# A nanobody against a gammaproteobacterial regulatory protein

The surface covered by this nanobody was a patch of helices and loops on a regulatory protein from Gammaproteobacteria, with exposed aromatic side chains lying near basic ones. The structures and binding outcomes described here were all predictions, with no experimental measurements behind them.

Target sequence, possibly a single domain: MNPVEFAVNAVGGQTAAAKICGKSAVAVWKWVQNGRLPRTEYTGKTKYSKLLAEHSNGRFTEKWLLQAANPDKELV

Starting nanobody: QVQLVESGGGLVQVGGSLRLSCVVSGSISYIAFMGWYRQAPGKRREMVADIYANGETEYAGSVKGRFTISRDNAKKTSYLQMNNVKPEDTGVYYCRLLDYYDYWGQGTQVTVSS

Predicted complex (target, then binder):
């Protein structure tokens, strides 16, 4: 299970996450398959990670999801 | 390197109790959740219990009221207290941890005998 899949499940699944983010279920499915959020999250133009975290009842934070879904995160 | 080491598995009589432990070793920055999963012969691996960073827990319906998951963040340890065990609880129990990556332990055998 990748961190995007974890976050999506924590808010109630792909349909719920799509509703929260104002996106299609296909878009959310692609995020889960890739284990990544869209590039706009990393440029700051969108706040899907914030919206998902707010609806997660504290199961994860915006900061954690942004870092965990980043394909270039360092292993130390 | 991150490693998950399970202990506490073994033979237990129907109606008895057993406590499983999972110690996380290595460098880890954040633990989004810890969990216990099990697999019986010929069946898919299934969730038994999850505990999240906020302390919230979830249980499979078949174990609710009998099993309790807990975590000790200072010791990087997860526990599964198994009470009133049944024959259907027999299987290999796997510790799971999610940080930026998804980690699994090697599994520990639990066998419930009458």
């Amino acid at each position: 299970m990748n961190p995007v899949e974890f976050a999506v499940n924590a808010v109630g699944g792909q349909t719920a996450a799509a509703k929260i983010c104002g996106k299609s279920a296909v878009a959310v499915w692609k995020w889960v398959q890739n284990g990544r959020l869209p590039r706009t999250e990393y440029t700051g133009k969108t706040k899907y990670s914030k919206l998902l975290a707010e609806h997660s009842n504290g199961r994860f934070t915006e900061k954690w999801l942004l870092q965990a879904a980043n394909p270039d995160k360092e292993l130390v | 390197q991150v490693q998950l080491v399970e202990s506490g598995g073994g033979l237990v009589q129907v109606g008895g109790s057993l406590r499983l432990s999972c110690v996380v070793s290595g460098s880890i920055s954040y633990i989004a959740f810890m969990g216990w999963y099990r697999q019986a012969p010929g069946k898919r691996r299934e969730m038994v219990a999850d505990i999240y960073a906020n302390g919230e827990t979830e249980y499979a319906g078949s174990v609710k009221g009998r099993f309790t998951i807990s975590r000790d963040n200072a010791k990087k340890t997860s526990y599964l207290q198994m009470n009133n065990v049944k024959p259907e609880d027999t299987g290999v129990y796997y510790c799971r941890l999610l940080d930026y990556y998804d980690y699994w332990g090697q599994g520990t055998q639990v066998t419930v005998s009458s």

Numbering is sequential along each chain and follows no antibody scheme. Every replacement was in the binder, and each mutant was made from and compared with the baseline, the best design up to that point.

## CDR3 and the target's C-terminal region

In silico, affinity declined relative to the baseline with Arg96 to Met, Leu98 to Tyr, Tyr100 to Phe and Tyr101 to Phe together. The original residues had covered a strip of the target including Met1, Phe6, Trp64 and Lys73. The mutant had no reliable pose, so no one replacement could be blamed.

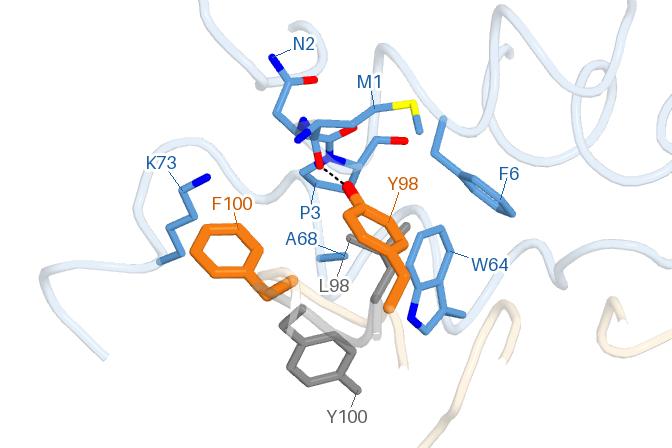
Tyr100 to Phe and Leu98 to Tyr near target Phe6, Trp64 and Lys73, with old side chains in gray, new ones in orange and target residues in blue. Throughout, dashed lines are the polar contacts of just the one model drawn; some don't hold up in repeat predictions, and the text doesn't count them.

With only Tyr101 to Phe in place, the binder was predicted to match the baseline, which was kept. The ring still lay against target Lys73 but lost Leu75, suggesting that the hydroxyl contributed little.

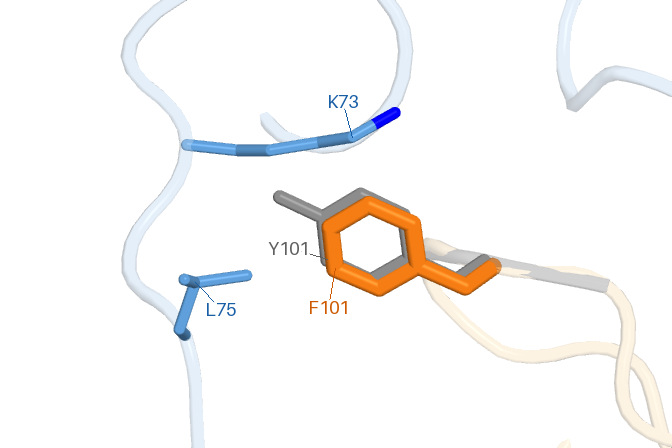
Tyr101 to Phe beside target Lys73 and Leu75.

For the binder carrying Tyr100 to Arg, predicted association was favored, and this mutant became the baseline. Tyrosine had contacted target Trp64, Gln67, Ala68 and Lys73. Arginine retained the last two and traded a hydrogen bond to Gln67 for one to the Asn70 backbone. Its long, polar side chain may have suited the exposed backbone there.

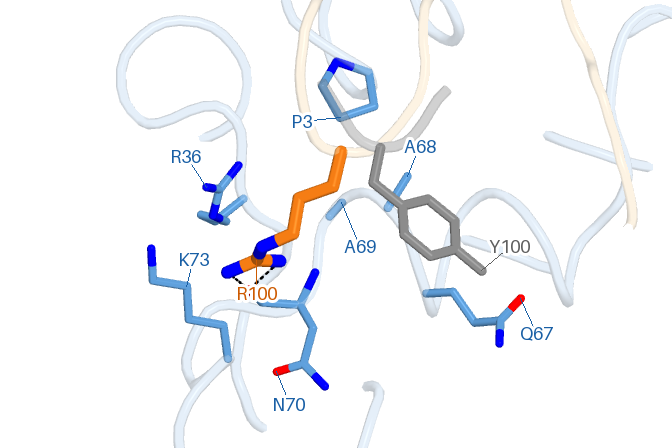
Tyr100 to Arg among target Gln67, Ala68, Asn70 and Lys73.

## CDR2 and target Arg59

Phe33 to Leu, Tyr52 to Phe and Glu56 to Asp together gave what was likely a better binder by prediction, and all were carried forward. Leu33 still met target Phe6, and Phe52 still met Phe6 and Arg59. The shorter Asp56 kept the salt bridge to Arg59 and also packed against it, while binder Arg100 gained a hydrogen bond to the Lys73 backbone. The individual contributions could not be separated.

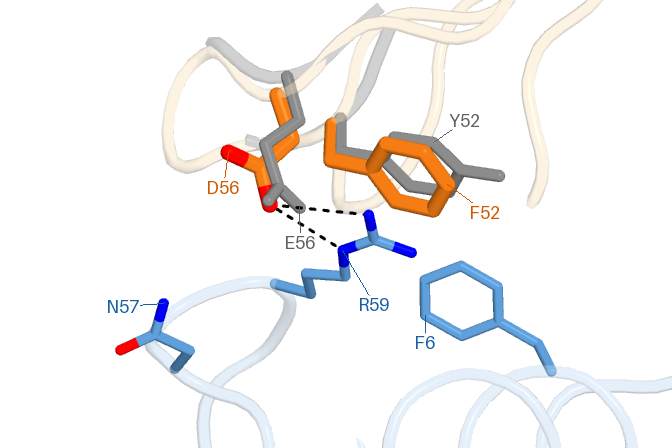
Tyr52 to Phe and Glu56 to Asp near target Phe6, Asn57 and Arg59.

## The loops around target Trp64

According to the model, Ser29 to Phe, Leu33 back to Phe, Asp99 to Ala and Arg100 to Leu likely enhanced binding, giving a new baseline. Phe29 only grazed target Gln67, Phe33 stayed on Phe6, and Ala99 bonded to Trp64 through its backbone in place of the aspartate's hydrogen bond. Arg100 had by then lain close to target Arg36, whereas the neutral leucine rested on Gln67 and Lys73 and bonded to Lys73 through its backbone. Relief of charge repulsion may have helped, though it was not tested alone.

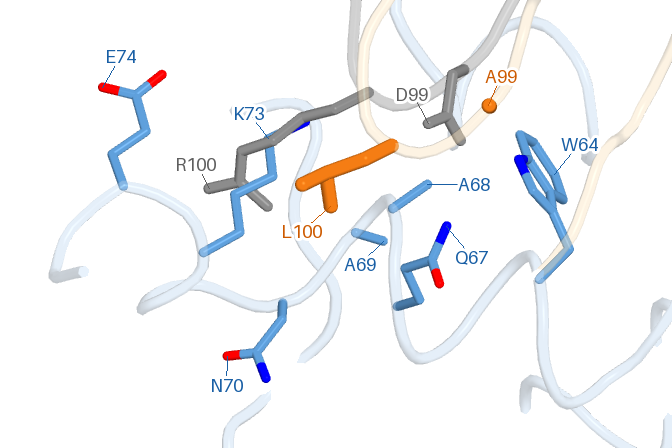
Arg100 to Leu and Asp99 to Ala near target Trp64, Gln67 and Lys73.

Computed affinity fell steeply with Phe29 to Tyr, Phe52 to Tyr, Asn54 to Leu and Leu98 to Ile, and the baseline stood. No dependable pose emerged. Leucine could not have made the side-chain hydrogen bond from Asn54 to the target's Asn57 backbone, and isoleucine changed the shape presented to Phe6 and Trp64. Either might have mattered.

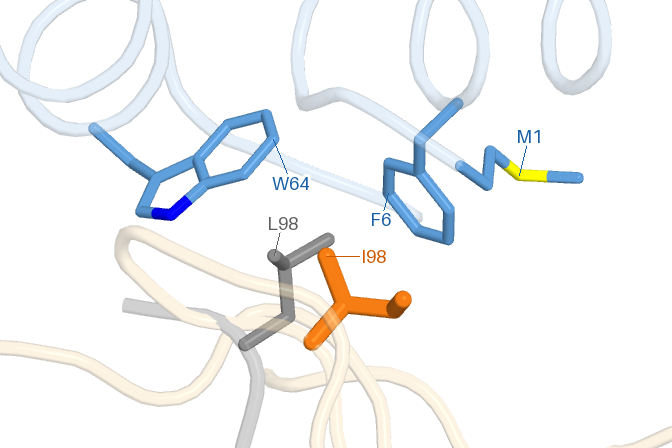
Leu98 to Ile beside target Met1, Phe6 and Trp64.

With Ala32 to Leu, the binder was predicted to underperform the baseline by a wide margin. The alanine methyl had sat against target Phe6 and Trp64. The mutant could not be placed with confidence, probably because leucine needed more room than those rings allowed.

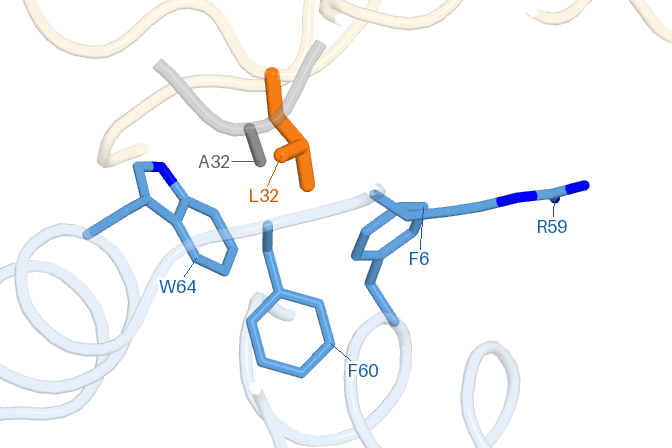
Ala32 to Leu among target Phe6, Arg59, Phe60 and Trp64.

For the mutant carrying Phe29 to Glu, Asp56 to Gln and Leu98 to Val, modelled association was strongly disfavored, and the baseline was retained. Glutamine removed a charge that had paired with target Arg59, and valine shortened the reach toward Phe6 and Trp64. Without a trustworthy pose, these remained only possible causes.

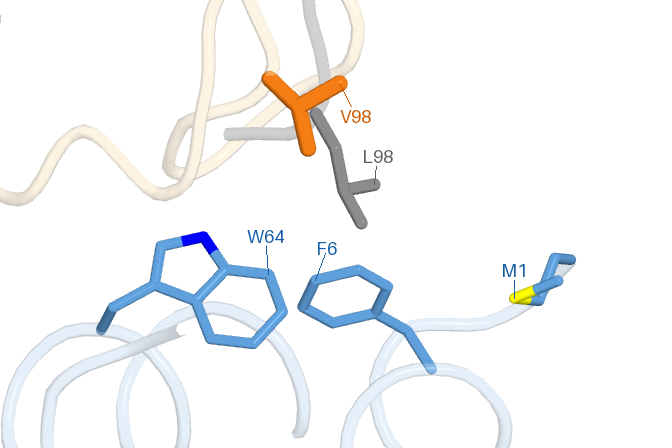
Leu98 to Val near target Met1, Phe6 and Trp64.

## The edge at target Lys73

Tyr30 to Ser, Ile31 to Leu, Leu100 to Pro and Tyr101 to Ala gave a binder predicted to be much poorer than the baseline. The pose was unresolved. The set removed one ring from target Lys63 and Trp64 and another from Lys73 and Glu74, while proline would have constrained the CDR3 backbone.

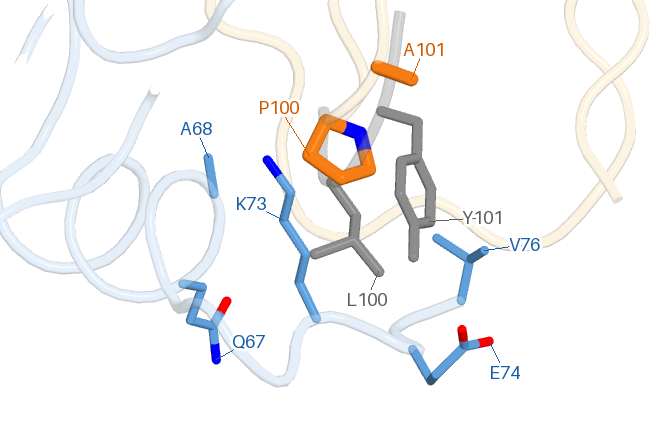
Leu100 to Pro and Tyr101 to Ala near target Gln67, Lys73 and Glu74.

From the model, Tyr101 to Val likely diminished binding greatly, and it was discarded. Tyrosine had lain against target Lys73 and Glu74, but valine made no lasting contact, and binder Leu100 lost its backbone hydrogen bond to Lys73. Since phenylalanine had been tolerated here, a ring long enough to reach the lysine seemed to be what counted.

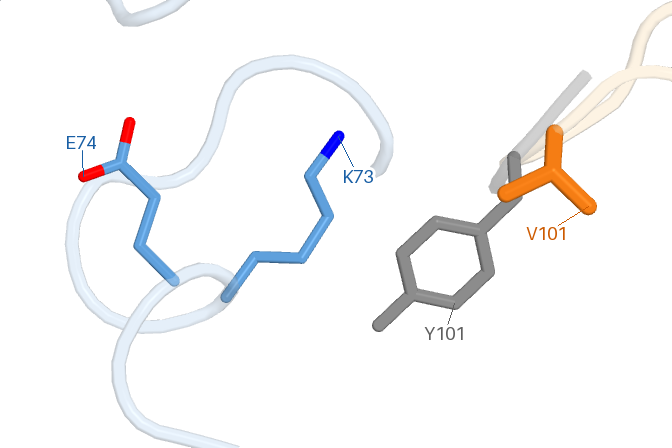
Tyr101 to Val beside target Lys73 and Glu74.

In silico, the Leu100 to Phe mutant's affinity improved, making it the baseline. Phenylalanine kept the packing on target Gln67 and Lys73 and the backbone hydrogen bond. Binder Tyr30 gained contact with Gln67, while Tyr101 lost Glu74. These shifts did not clearly explain the gain, though a flat ring may have covered the two long side chains better.

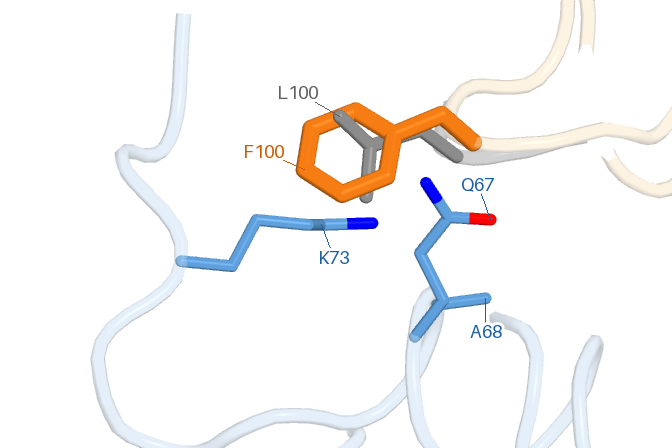
Leu100 to Phe against target Gln67, Ala68 and Lys73.

## Target Phe6 and its surroundings

With Phe33 to Leu, Leu98 to Phe, Ala99 to Asp and Asp102 to Glu, the binder was expected to fall far short of the baseline. No firm pose was found. Leu33 and Asp99 had both appeared in earlier baselines, and Asp102 had only brushed target Met1, so crowding of Phe6 and Trp64 by Phe98 was a plausible but unproven cause.

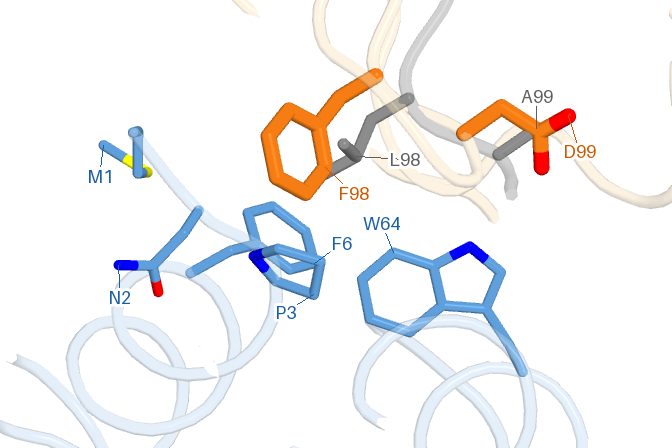
Leu98 to Phe and Ala99 to Asp near target Met1, Phe6 and Trp64.

For the binder with Tyr30 to Leu, Phe33 to Trp, Arg96 to Glu and Phe100 to Trp, predicted association was heavily disfavored, leaving the baseline unchanged. The set took away the ring spanning target Lys63, Trp64 and Gln67, enlarged those facing Phe6 and Lys73, and reversed a charge near Met1. The uncertain pose could not distinguish these effects.

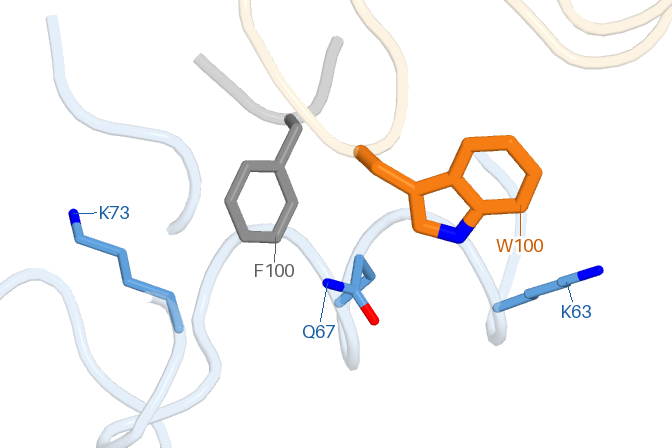
Phe100 to Trp near target Lys63, Gln67 and Lys73.

Ala32 to Gly was likely a poorer binder in the model and was not kept. Where alanine had packed against target Phe6 and Trp64, glycine only skimmed them and Arg59. Taken with the leucine mutant, this suggested a space that fitted a methyl group.

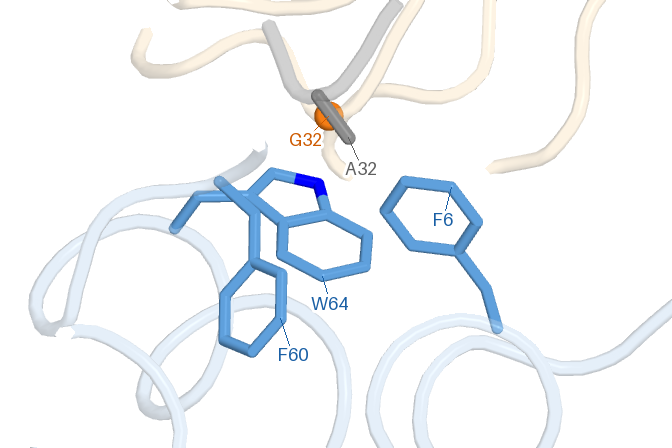
Ala32 to Gly near target Phe6, Phe60 and Trp64.

## The target loop from Asn57 to Arg59

By the model's account, Phe33 to Leu, Phe52 to Ser, Asn54 to Arg and Arg96 to Lys likely weakened binding sharply, so the baseline remained. There was no convincing pose. Serine removed the ring on target Phe6 and Arg59, and arginine put a positive charge near Arg59 where Asn54 had bonded to the loop's backbone. Neither effect was isolated.

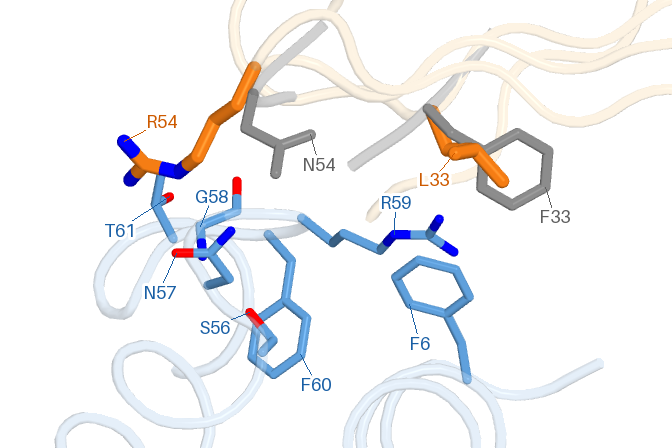
Asn54 to Arg and Phe33 to Leu, laid onto the earlier design's pose, near target Phe6, Asn57, Gly58 and Arg59.

The computed affinity of the Asp56 to Glu mutant was on par with the baseline, and aspartate stayed. Glutamate kept the salt bridge to target Arg59, exchanging packing on that residue for a hydrogen bond to Asn57. Either length of acid appeared to serve.

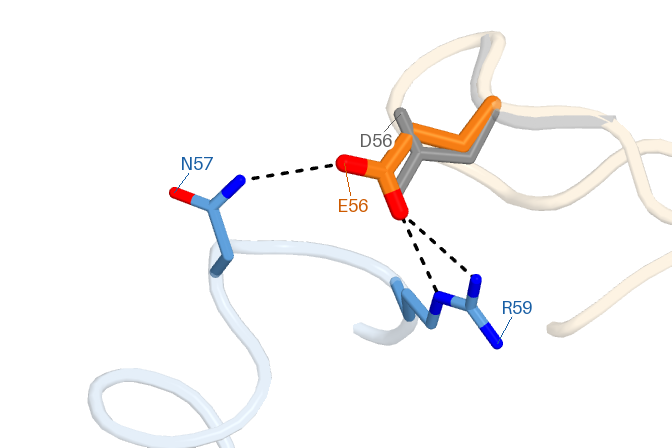
Asp56 to Glu beside target Asn57 and Arg59.

With Phe52 to Thr, the binder was predicted to perform far below the baseline, and phenylalanine was retained. The mutant had no credible pose. Tyrosine and phenylalanine had each spanned target Phe6 and Arg59, where a ring can offer both aromatic packing and a face for the guanidinium group. Threonine was probably too small to do either.

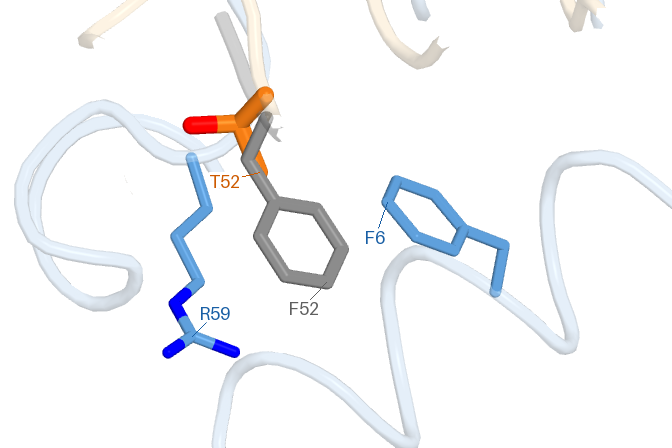
Phe52 to Thr, laid onto the earlier design's pose, near target Phe6 and Arg59.

## The complex

The best design overall was the Leu100 to Phe mutant, which differed from the start by Ser29 to Phe, Tyr52 to Phe, Glu56 to Asp, Asp99 to Ala and Tyr100 to Phe. It was predicted to bind far better than the starting nanobody, with moderate confidence in its interface.

Final sequence: QVQLVESGGGLVQVGGSLRLSCVVSGSIFYIAFMGWYRQAPGKRREMVADIFANGDTEYAGSVKGRFTISRDNAKKTSYLQMNNVKPEDTGVYYCRLLAFYDYWGQGTQVTVSS

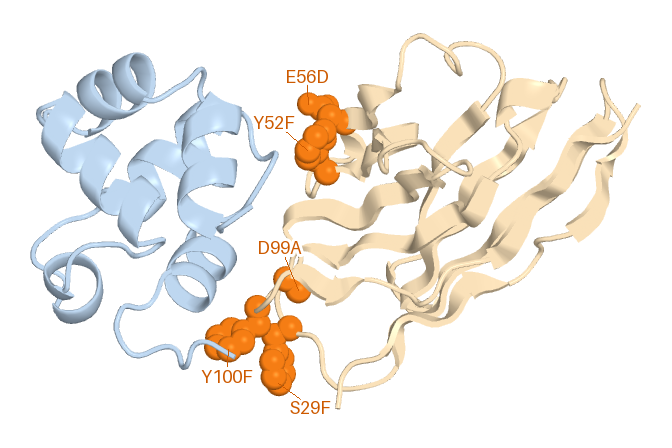
The whole final complex, with the target in pale blue, the binder in pale orange and the side chains that differ from the start as orange spheres.

## What the target wants from a binder

The predictions favored close nonpolar packing on target Phe6 and Trp64, supplied by binder Tyr30, Ala32, Phe33 and Leu98. Alanine was preferred at position 32 over both a larger and a smaller residue. Every mutant that altered Leu98 fared worse, but always alongside other replacements.

At target Arg59, the favored designs had an aromatic ring at binder position 52, either acid at 56 and a further salt bridge from Glu58, with Asn54 bonding to the neighboring target backbone. At target Gln67 and Lys73, they had phenylalanine at position 100, with tyrosine or phenylalanine at 101 and CDR3 backbone hydrogen bonds to Trp64 and Lys73.

The clearest things to avoid, by these predictions, were resizing Ala32 and exchanging the ring at binder position 52 or 101 for a small branched side chain.